Scientist: How does a nanobody grip a small, acidic protein, when the site mixes carboxylates and arginines that favour water with hydrocarbon side chains that favour burial? The target is an acyl carrier protein from Vibrio.

Its sequence is: MNDSQVFQLIKDAMVELFELDPNDVVLDAHIVDDLELDSIDAVDLIVHLQRQTDIKIKPEEFKSVRRVEDIVAVVLSLVETAEA

The starting nanobody is: QVQLVESGGGLVQAGGSLRLSCAASGRISSSYNMGWFRQAPGKEREIVGAISGLSGRTYYADSVRGRVTISRDYAQNTVYLQMNSLKPEDTAVYYCAAGNVPNIAFIEDEDAIQYWGQGTQVTVSS

The predicted pose of the binder on its target:
């Protein structure tokens, strides 16, 4: 998967799980400040993404996440490792 | 495999300018964060600045804010550091770095960084 495919996957998940406006889910959006999501929401997203990708995602991978682009980076790194 | 190759270092007088370049040899995704670190003699390596691969958001350390600019030529997969108003305290080896990690991890956790260049010497004489 490439970065555009991963971004779209994450965007679709966030819109579905959190009922976000798709226009608000942009790469530089701040998860807390702009999207008003919290640590419970992060767990829901992790569970959803693991189901869709069949890749194990540990909660500590999200420790440094602040913006949507950070989630994309985490998933891309895990996808690259799995496809290698 | 990826190699980062820095260029543009050298000797410059205080108040002068230099432009550093870092070219990735091999395939690095445009999604990687890239940036510059520096290490002065007898000191720990420190962040100078970074640019997000995905959003293009930039970060600059307080010690250099207002004097440096990071830009990226994504067709060439090259990152630049323009340094102006150079001071003797800017004397250091400057390292290019790249990593597929969140921005905060890139800035604060050097162990998260996947690729390092060999460094280029910048010397600012008074």

Colleague: It has to cover the nonpolar surface without stranding the charges. All structures and binding changes here are computed predictions, not laboratory measurements. Numbering runs sequentially along each chain, with no antibody scheme. Each variant is compared with the baseline, the best design so far.

Scientist: The starting nanobody has no reliable pose, so S55 in its CDR2 has no assignable contacts. Evaluate S55N: better binder, worse binder, or equivalent?

Colleague: A worse binder, by prediction. The variant has no dependable pose either, so there are no contacts to explain the decline. We keep serine.

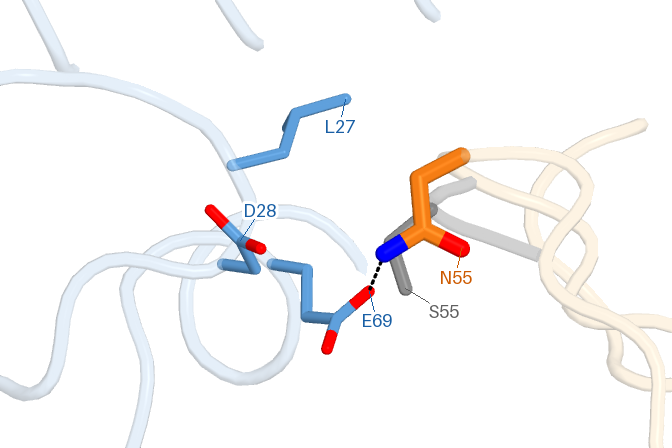
S55N near target L27, D28 and E69, with the old side chain gray, the new one orange and target residues blue. Each close-up shows one of several predicted models, with close polar atoms joined by dashes; a bond that most other predictions lack is treated as absent in the text.

Scientist: The binder's N103, in CDR3, likewise has no known partners. If we introduced N103L, should we expect an improvement?

Colleague: Yes, an improvement is expected, and this becomes the baseline. A pose emerges in which the backbone of L103 hydrogen-bonds to target D70. Any residue has a backbone, so leucine may help indirectly, perhaps by changing how the loop settles.

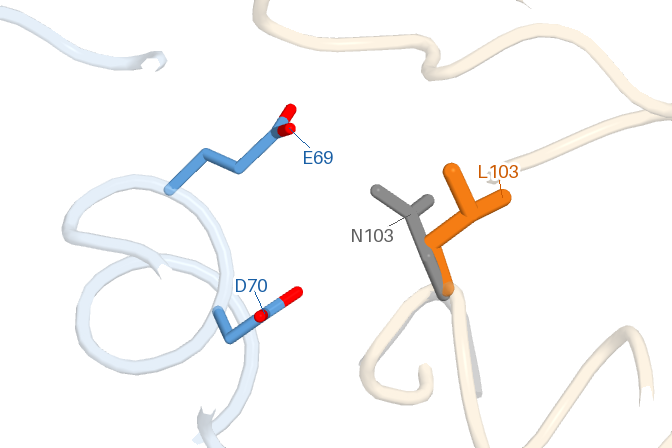
N103L with target E69 and D70.

Scientist: Next door, the binder's I104 rests against S64 in a target loop. What's the verdict on I104L?

Colleague: Favourable: predicted binding improves, and we carry it forward. L104 lies against target R66 instead. Leucine branches farther from the backbone than isoleucine, which may suit the hydrocarbon stretch of the arginine. Even a charged residue offers some nonpolar surface.

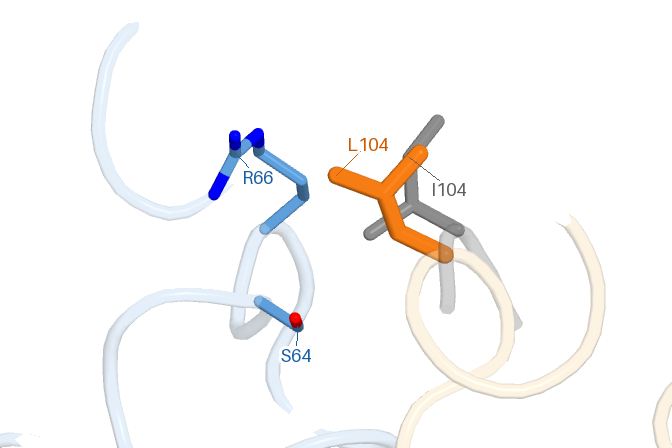
I104L with target S64 and R66.

Scientist: In CDR2, L54 nestles among target D3, L27, E69 and V72. Is L54V better, worse, or equivalent?

Colleague: Far worse in the prediction, and the pose becomes uncertain. Valine is still hydrophobic but is a carbon shorter, so it probably cannot reach target L27 and V72 as leucine does. L54 stays.

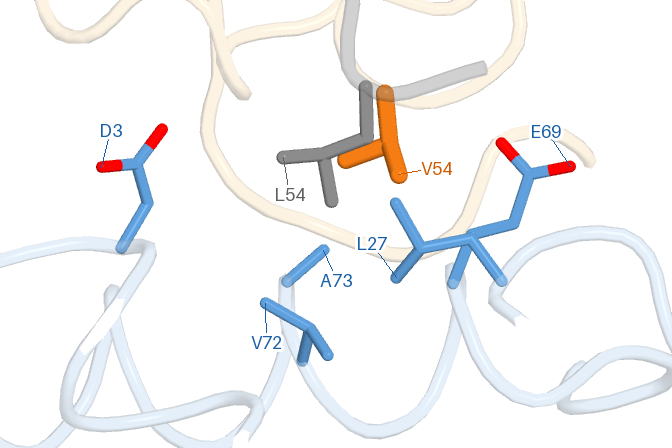
L54V with target D3, L27, E69, V72 and A73.

Scientist: P102 in CDR3 sits against target S64, D70 and V74. Should we expect P102N to improve the binder?

Colleague: No, expect a steep decline, with no trustworthy pose left. Proline restricts the backbone and supplies a compact nonpolar ring. Asparagine gives up both, and either loss could matter. We keep proline.

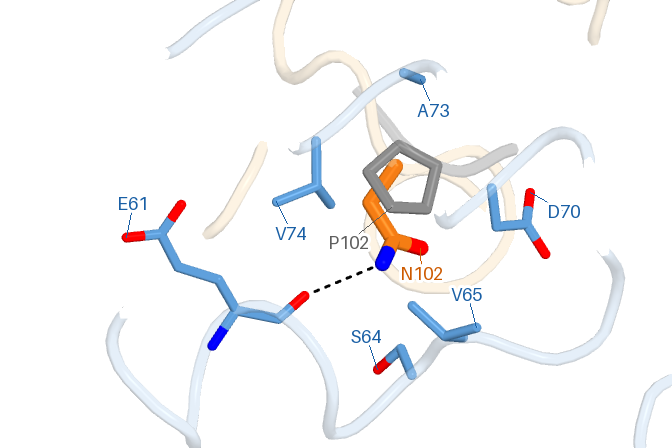
P102N with target E61, S64, V65, D70, A73 and V74.

Scientist: Y32 in CDR1 hydrogen-bonds to target E80. What's the verdict on Y32A?

Colleague: Strongly unfavourable, with much weaker predicted binding. A32 makes no lasting contact with the target. The binder's N100 picks up a hydrogen bond to E80, but that apparently cannot replace tyrosine's hydroxyl and ring. Y32 remains.

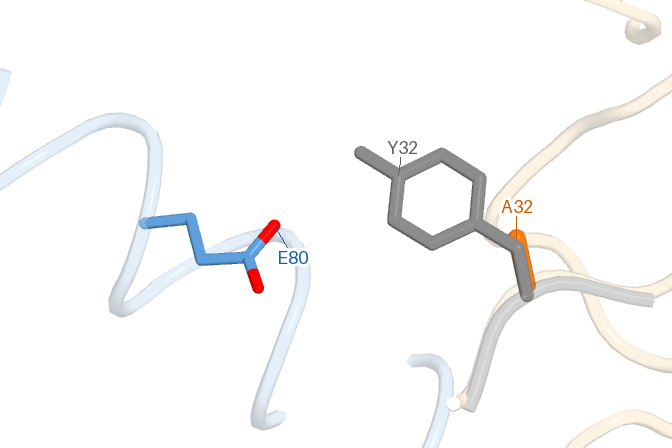
Y32A with target E80.

Scientist: In the current baseline, S55 hydrogen-bonds to target E69 through both its backbone and its side chain. Evaluate S55R.

Colleague: A far worse binder is predicted, with no convincing pose, so it is dropped. Arginine can pair with glutamate, but a small hydroxyl close to the backbone probably fits this spot in a way a long side chain cannot. That would also be consistent with the asparagine result.

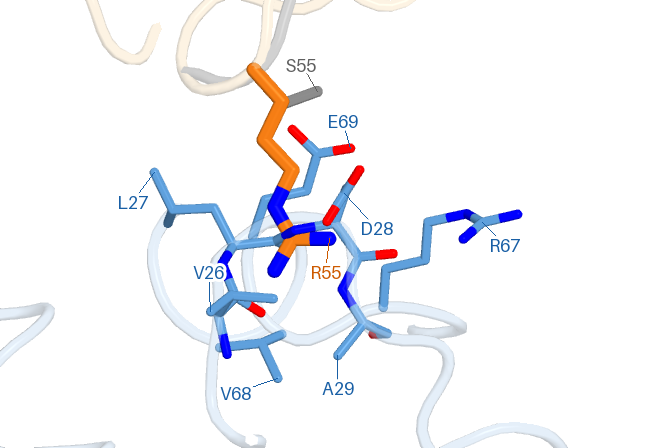
S55R laid onto the earlier design's pose, with target V26, L27, D28, A29, R67, V68 and E69.

Scientist: N100 in CDR3 only grazes A73, L76, S77 and E80 along a target helix. If we introduced N100L, should we expect a gain?

Colleague: Yes, a large gain is expected, and it joins N103L and I104L in the baseline. L100 packs against A73, L76 and S77, while the binder's P102 adds contact with target V65. The likely reason is that this face of the helix is largely nonpolar, so leucine covers surface that a polar amide used poorly.

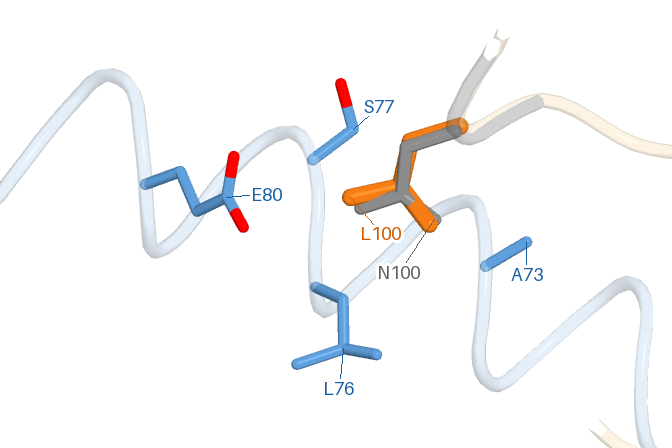
N100L with target A73, L76, S77 and E80.

Scientist: On that new baseline, Y32 still bonds to target E80. What's the verdict on Y32L?

Colleague: Unfavourable, with weaker modelled binding. L32 finds no stable partner, and the binder's L100 loses target A73. Elsewhere, binder E108 hydrogen-bonds to and packs against target S64, and binder D109 meets target K63. Those additions seem not to compensate for a side chain that cannot bond to E80, so tyrosine stays.

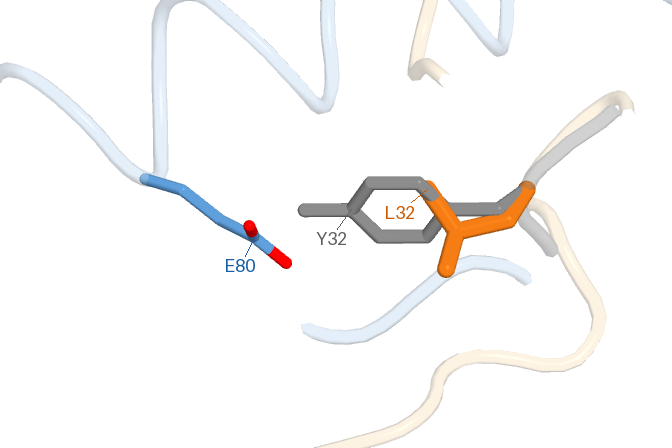
Y32L with target E80.

Scientist: Back to the binder's L54, which touches target D3, L27, E69 and V72. Is L54Y better, worse, or equivalent?

Colleague: Far worse, as computed. Y54 touches the same residues, but the binder's L104 loses target R66. The larger ring may shift the whole nanobody enough to disturb CDR3, though the contacts alone hardly explain so large a drop. We keep leucine.

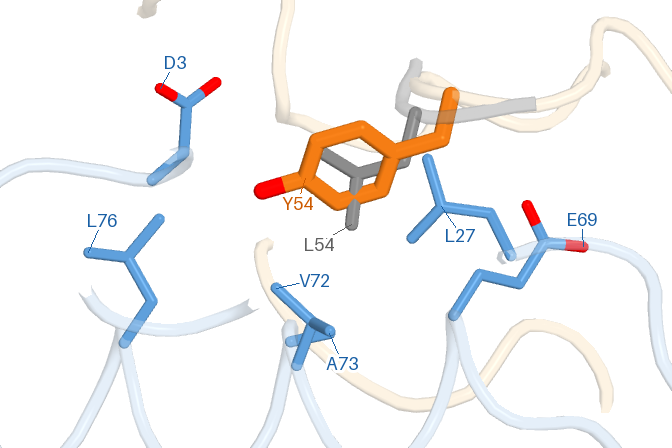
L54Y with target D3, L27, E69, V72, A73 and L76.

Scientist: The binder's L100 covers target A73, L76 and S77. Should we expect L100I to improve on it?

Colleague: No, expect a decline, so the baseline holds. I100 has the same partners, but the binder's P102 loses target V65. Isoleucine matches leucine in size, so its branching next to the backbone may be what alters the seating of the loop.

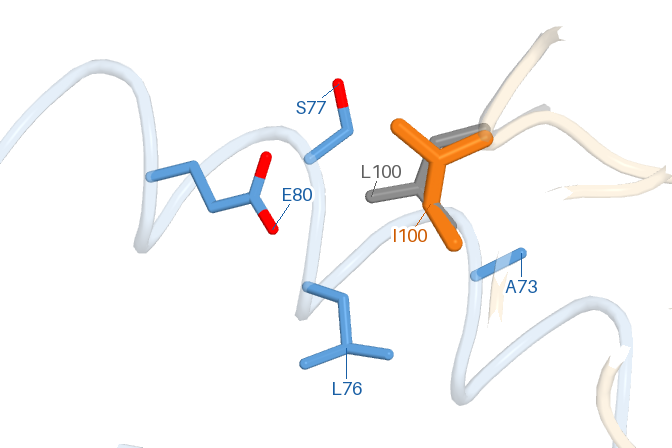
L100I with target A73, L76, S77 and E80.

Scientist: Starting again from leucine against target A73, L76 and S77, what's the verdict on L100W?

Colleague: Unfavourable: predicted binding weakens. W100 contacts L76, S77 and E80, leaving A73 behind, and the binder's S31 trades its hydrogen bond to target D3 for simple packing. The bulky ring seems to sit farther along the helix and nudge CDR1. Leucine stays, apparently for its shape as much as its hydrophobicity.

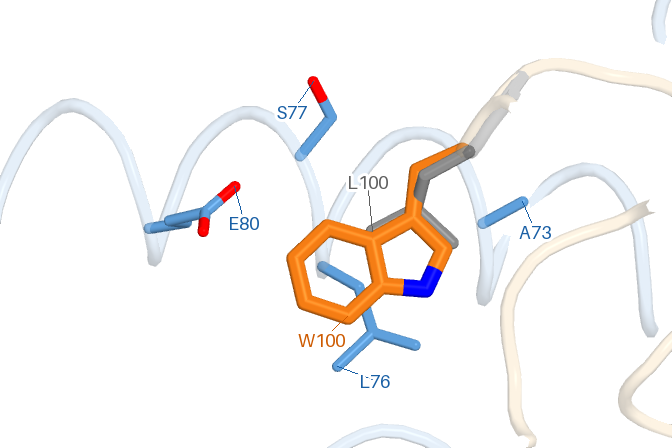
L100W with target A73, L76, S77 and E80.

Scientist: The neighbours of the binder's L54 include acidic D3 and E69 on the target, as well as L27 and V72. Evaluate L54K.

Colleague: A far worse binder is predicted, and it cannot be placed with confidence. Lysine would probably bring its charge against L27 and V72, at a cost the nearby acids do not repay. Taken with valine and tyrosine, this suggests the site wants a nonpolar side chain of about leucine's dimensions, so L54 is retained.

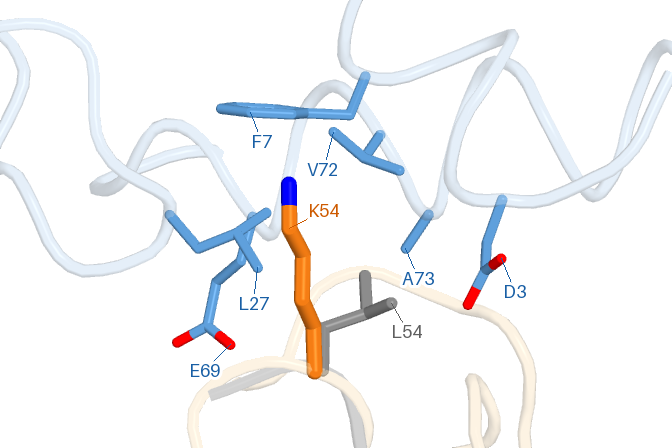
L54K laid onto the earlier design's pose, with target D3, F7, L27, E69, V72 and A73.

Scientist: With L100 in place, the binder's P102 touches target V65 as well as S64, D70 and V74. If we introduced P102N in this setting, should we expect an improvement?

Colleague: No, expect another large decline and no reliable pose. The improved packing at position 100 does not rescue the mutation. Proline stays, and it plausibly both shapes the loop and fits against the target's valines.

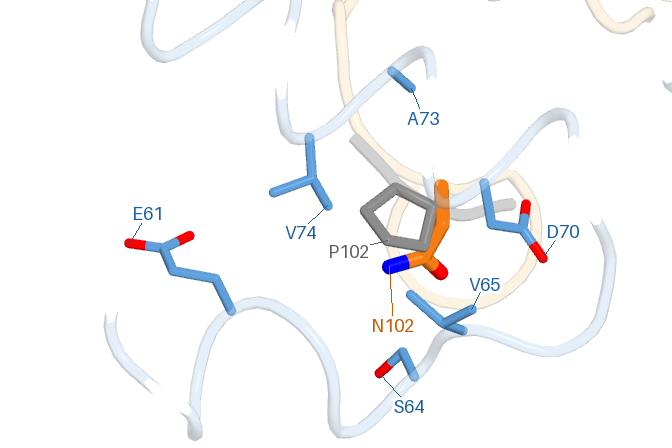
P102N with target E61, S64, V65, D70, A73 and V74.

Scientist: What's the verdict on Y32V, at the CDR1 position that hydrogen-bonds to target E80?

Colleague: Unfavourable, with weaker predicted binding, so it is set aside. V32 has no persistent target contact, and the binder's P102 loses target V65. Alanine, leucine and valine all lack tyrosine's reach and hydroxyl, which points to the E80 bond, although they do not separate that from the role of the ring.

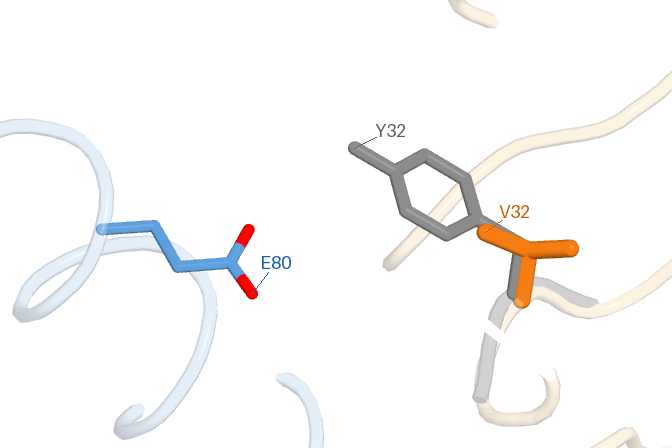
Y32V with target E80.

Scientist: V101 in CDR3 just brushes target A73. Is V101I better, worse, or equivalent?

Colleague: About equivalent in the prediction, so we keep valine. I101 also makes only glancing contact with A73. The added carbon probably finds no further target surface to cover.

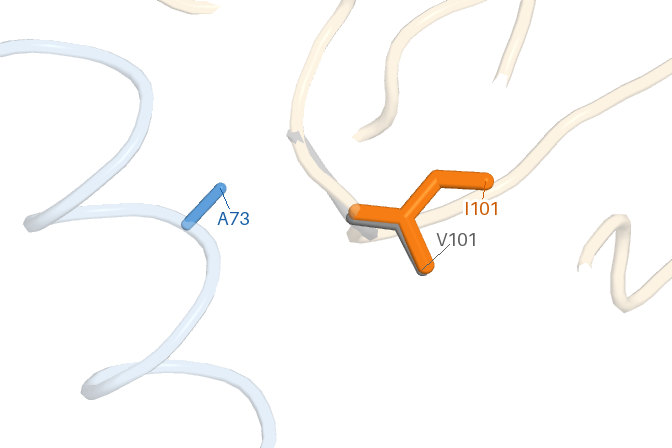
V101I with target A73.

Scientist: From the same valine, lightly touching target A73, should we expect V101L to improve the binder?

Colleague: No, expect no meaningful change, and the baseline stands. L101 still only skims A73. This position seems to lie at the edge of the interface, where these aliphatic side chains serve about equally well.

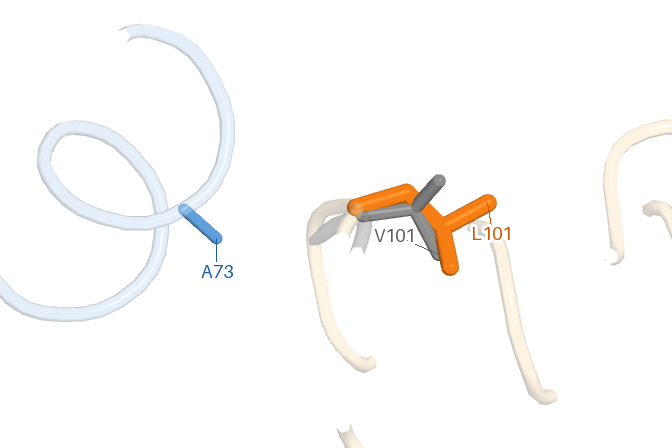
V101L with target A73.

Scientist: Which design comes out best overall?

Colleague: The one carrying N100L, N103L and I104L, all in CDR3. It is predicted to bind far better than the start, and its modelled interface is confident.

Its sequence is: QVQLVESGGGLVQAGGSLRLSCAASGRISSSYNMGWFRQAPGKEREIVGAISGLSGRTYYADSVRGRVTISRDYAQNTVYLQMNSLKPEDTAVYYCAAGLVPLLAFIEDEDAIQYWGQGTQVTVSS

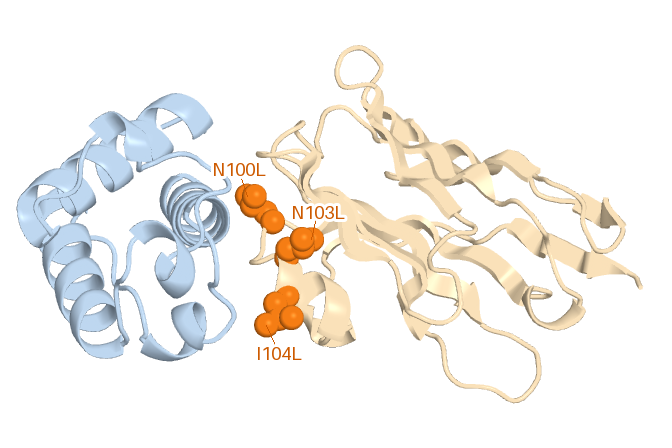
The whole final complex, with the target pale blue, the binder pale orange and side chains that differ from the start as orange spheres.

Scientist: So what does this target want from a binder?

Colleague: The predictions favour closely fitted nonpolar side chains, flanked by neutral hydrogen-bond donors for the target's acids. Leucine at binder position 54 fits among target D3, L27, E69 and V72, and leucine at 100 covers A73, L76 and S77. Proline at 102 sits against S64, V65, D70 and V74. Leucine is also preferred at 104, against R66, and at 103, whose backbone bonds to D70.

For the polar contacts, the binder's S31 bonds to target D3, Y32 to E80, and S52 and S55 to E69, though S31 and S52 are untested by mutation. So is binder R57, which packs against target R67 despite their like charges. Position 101 accepts valine, isoleucine or leucine.

The predictions argue against shrinking, enlarging or charging position 54, against asparagine at 102, and against aliphatic replacements for Y32. They also disfavour asparagine or arginine at 55, and asparagine, isoleucine or tryptophan at 100. Although the target is acidic, neither positive charge introduced here helps, and the modelled interface rewards shape and well-placed hydrogen bonds.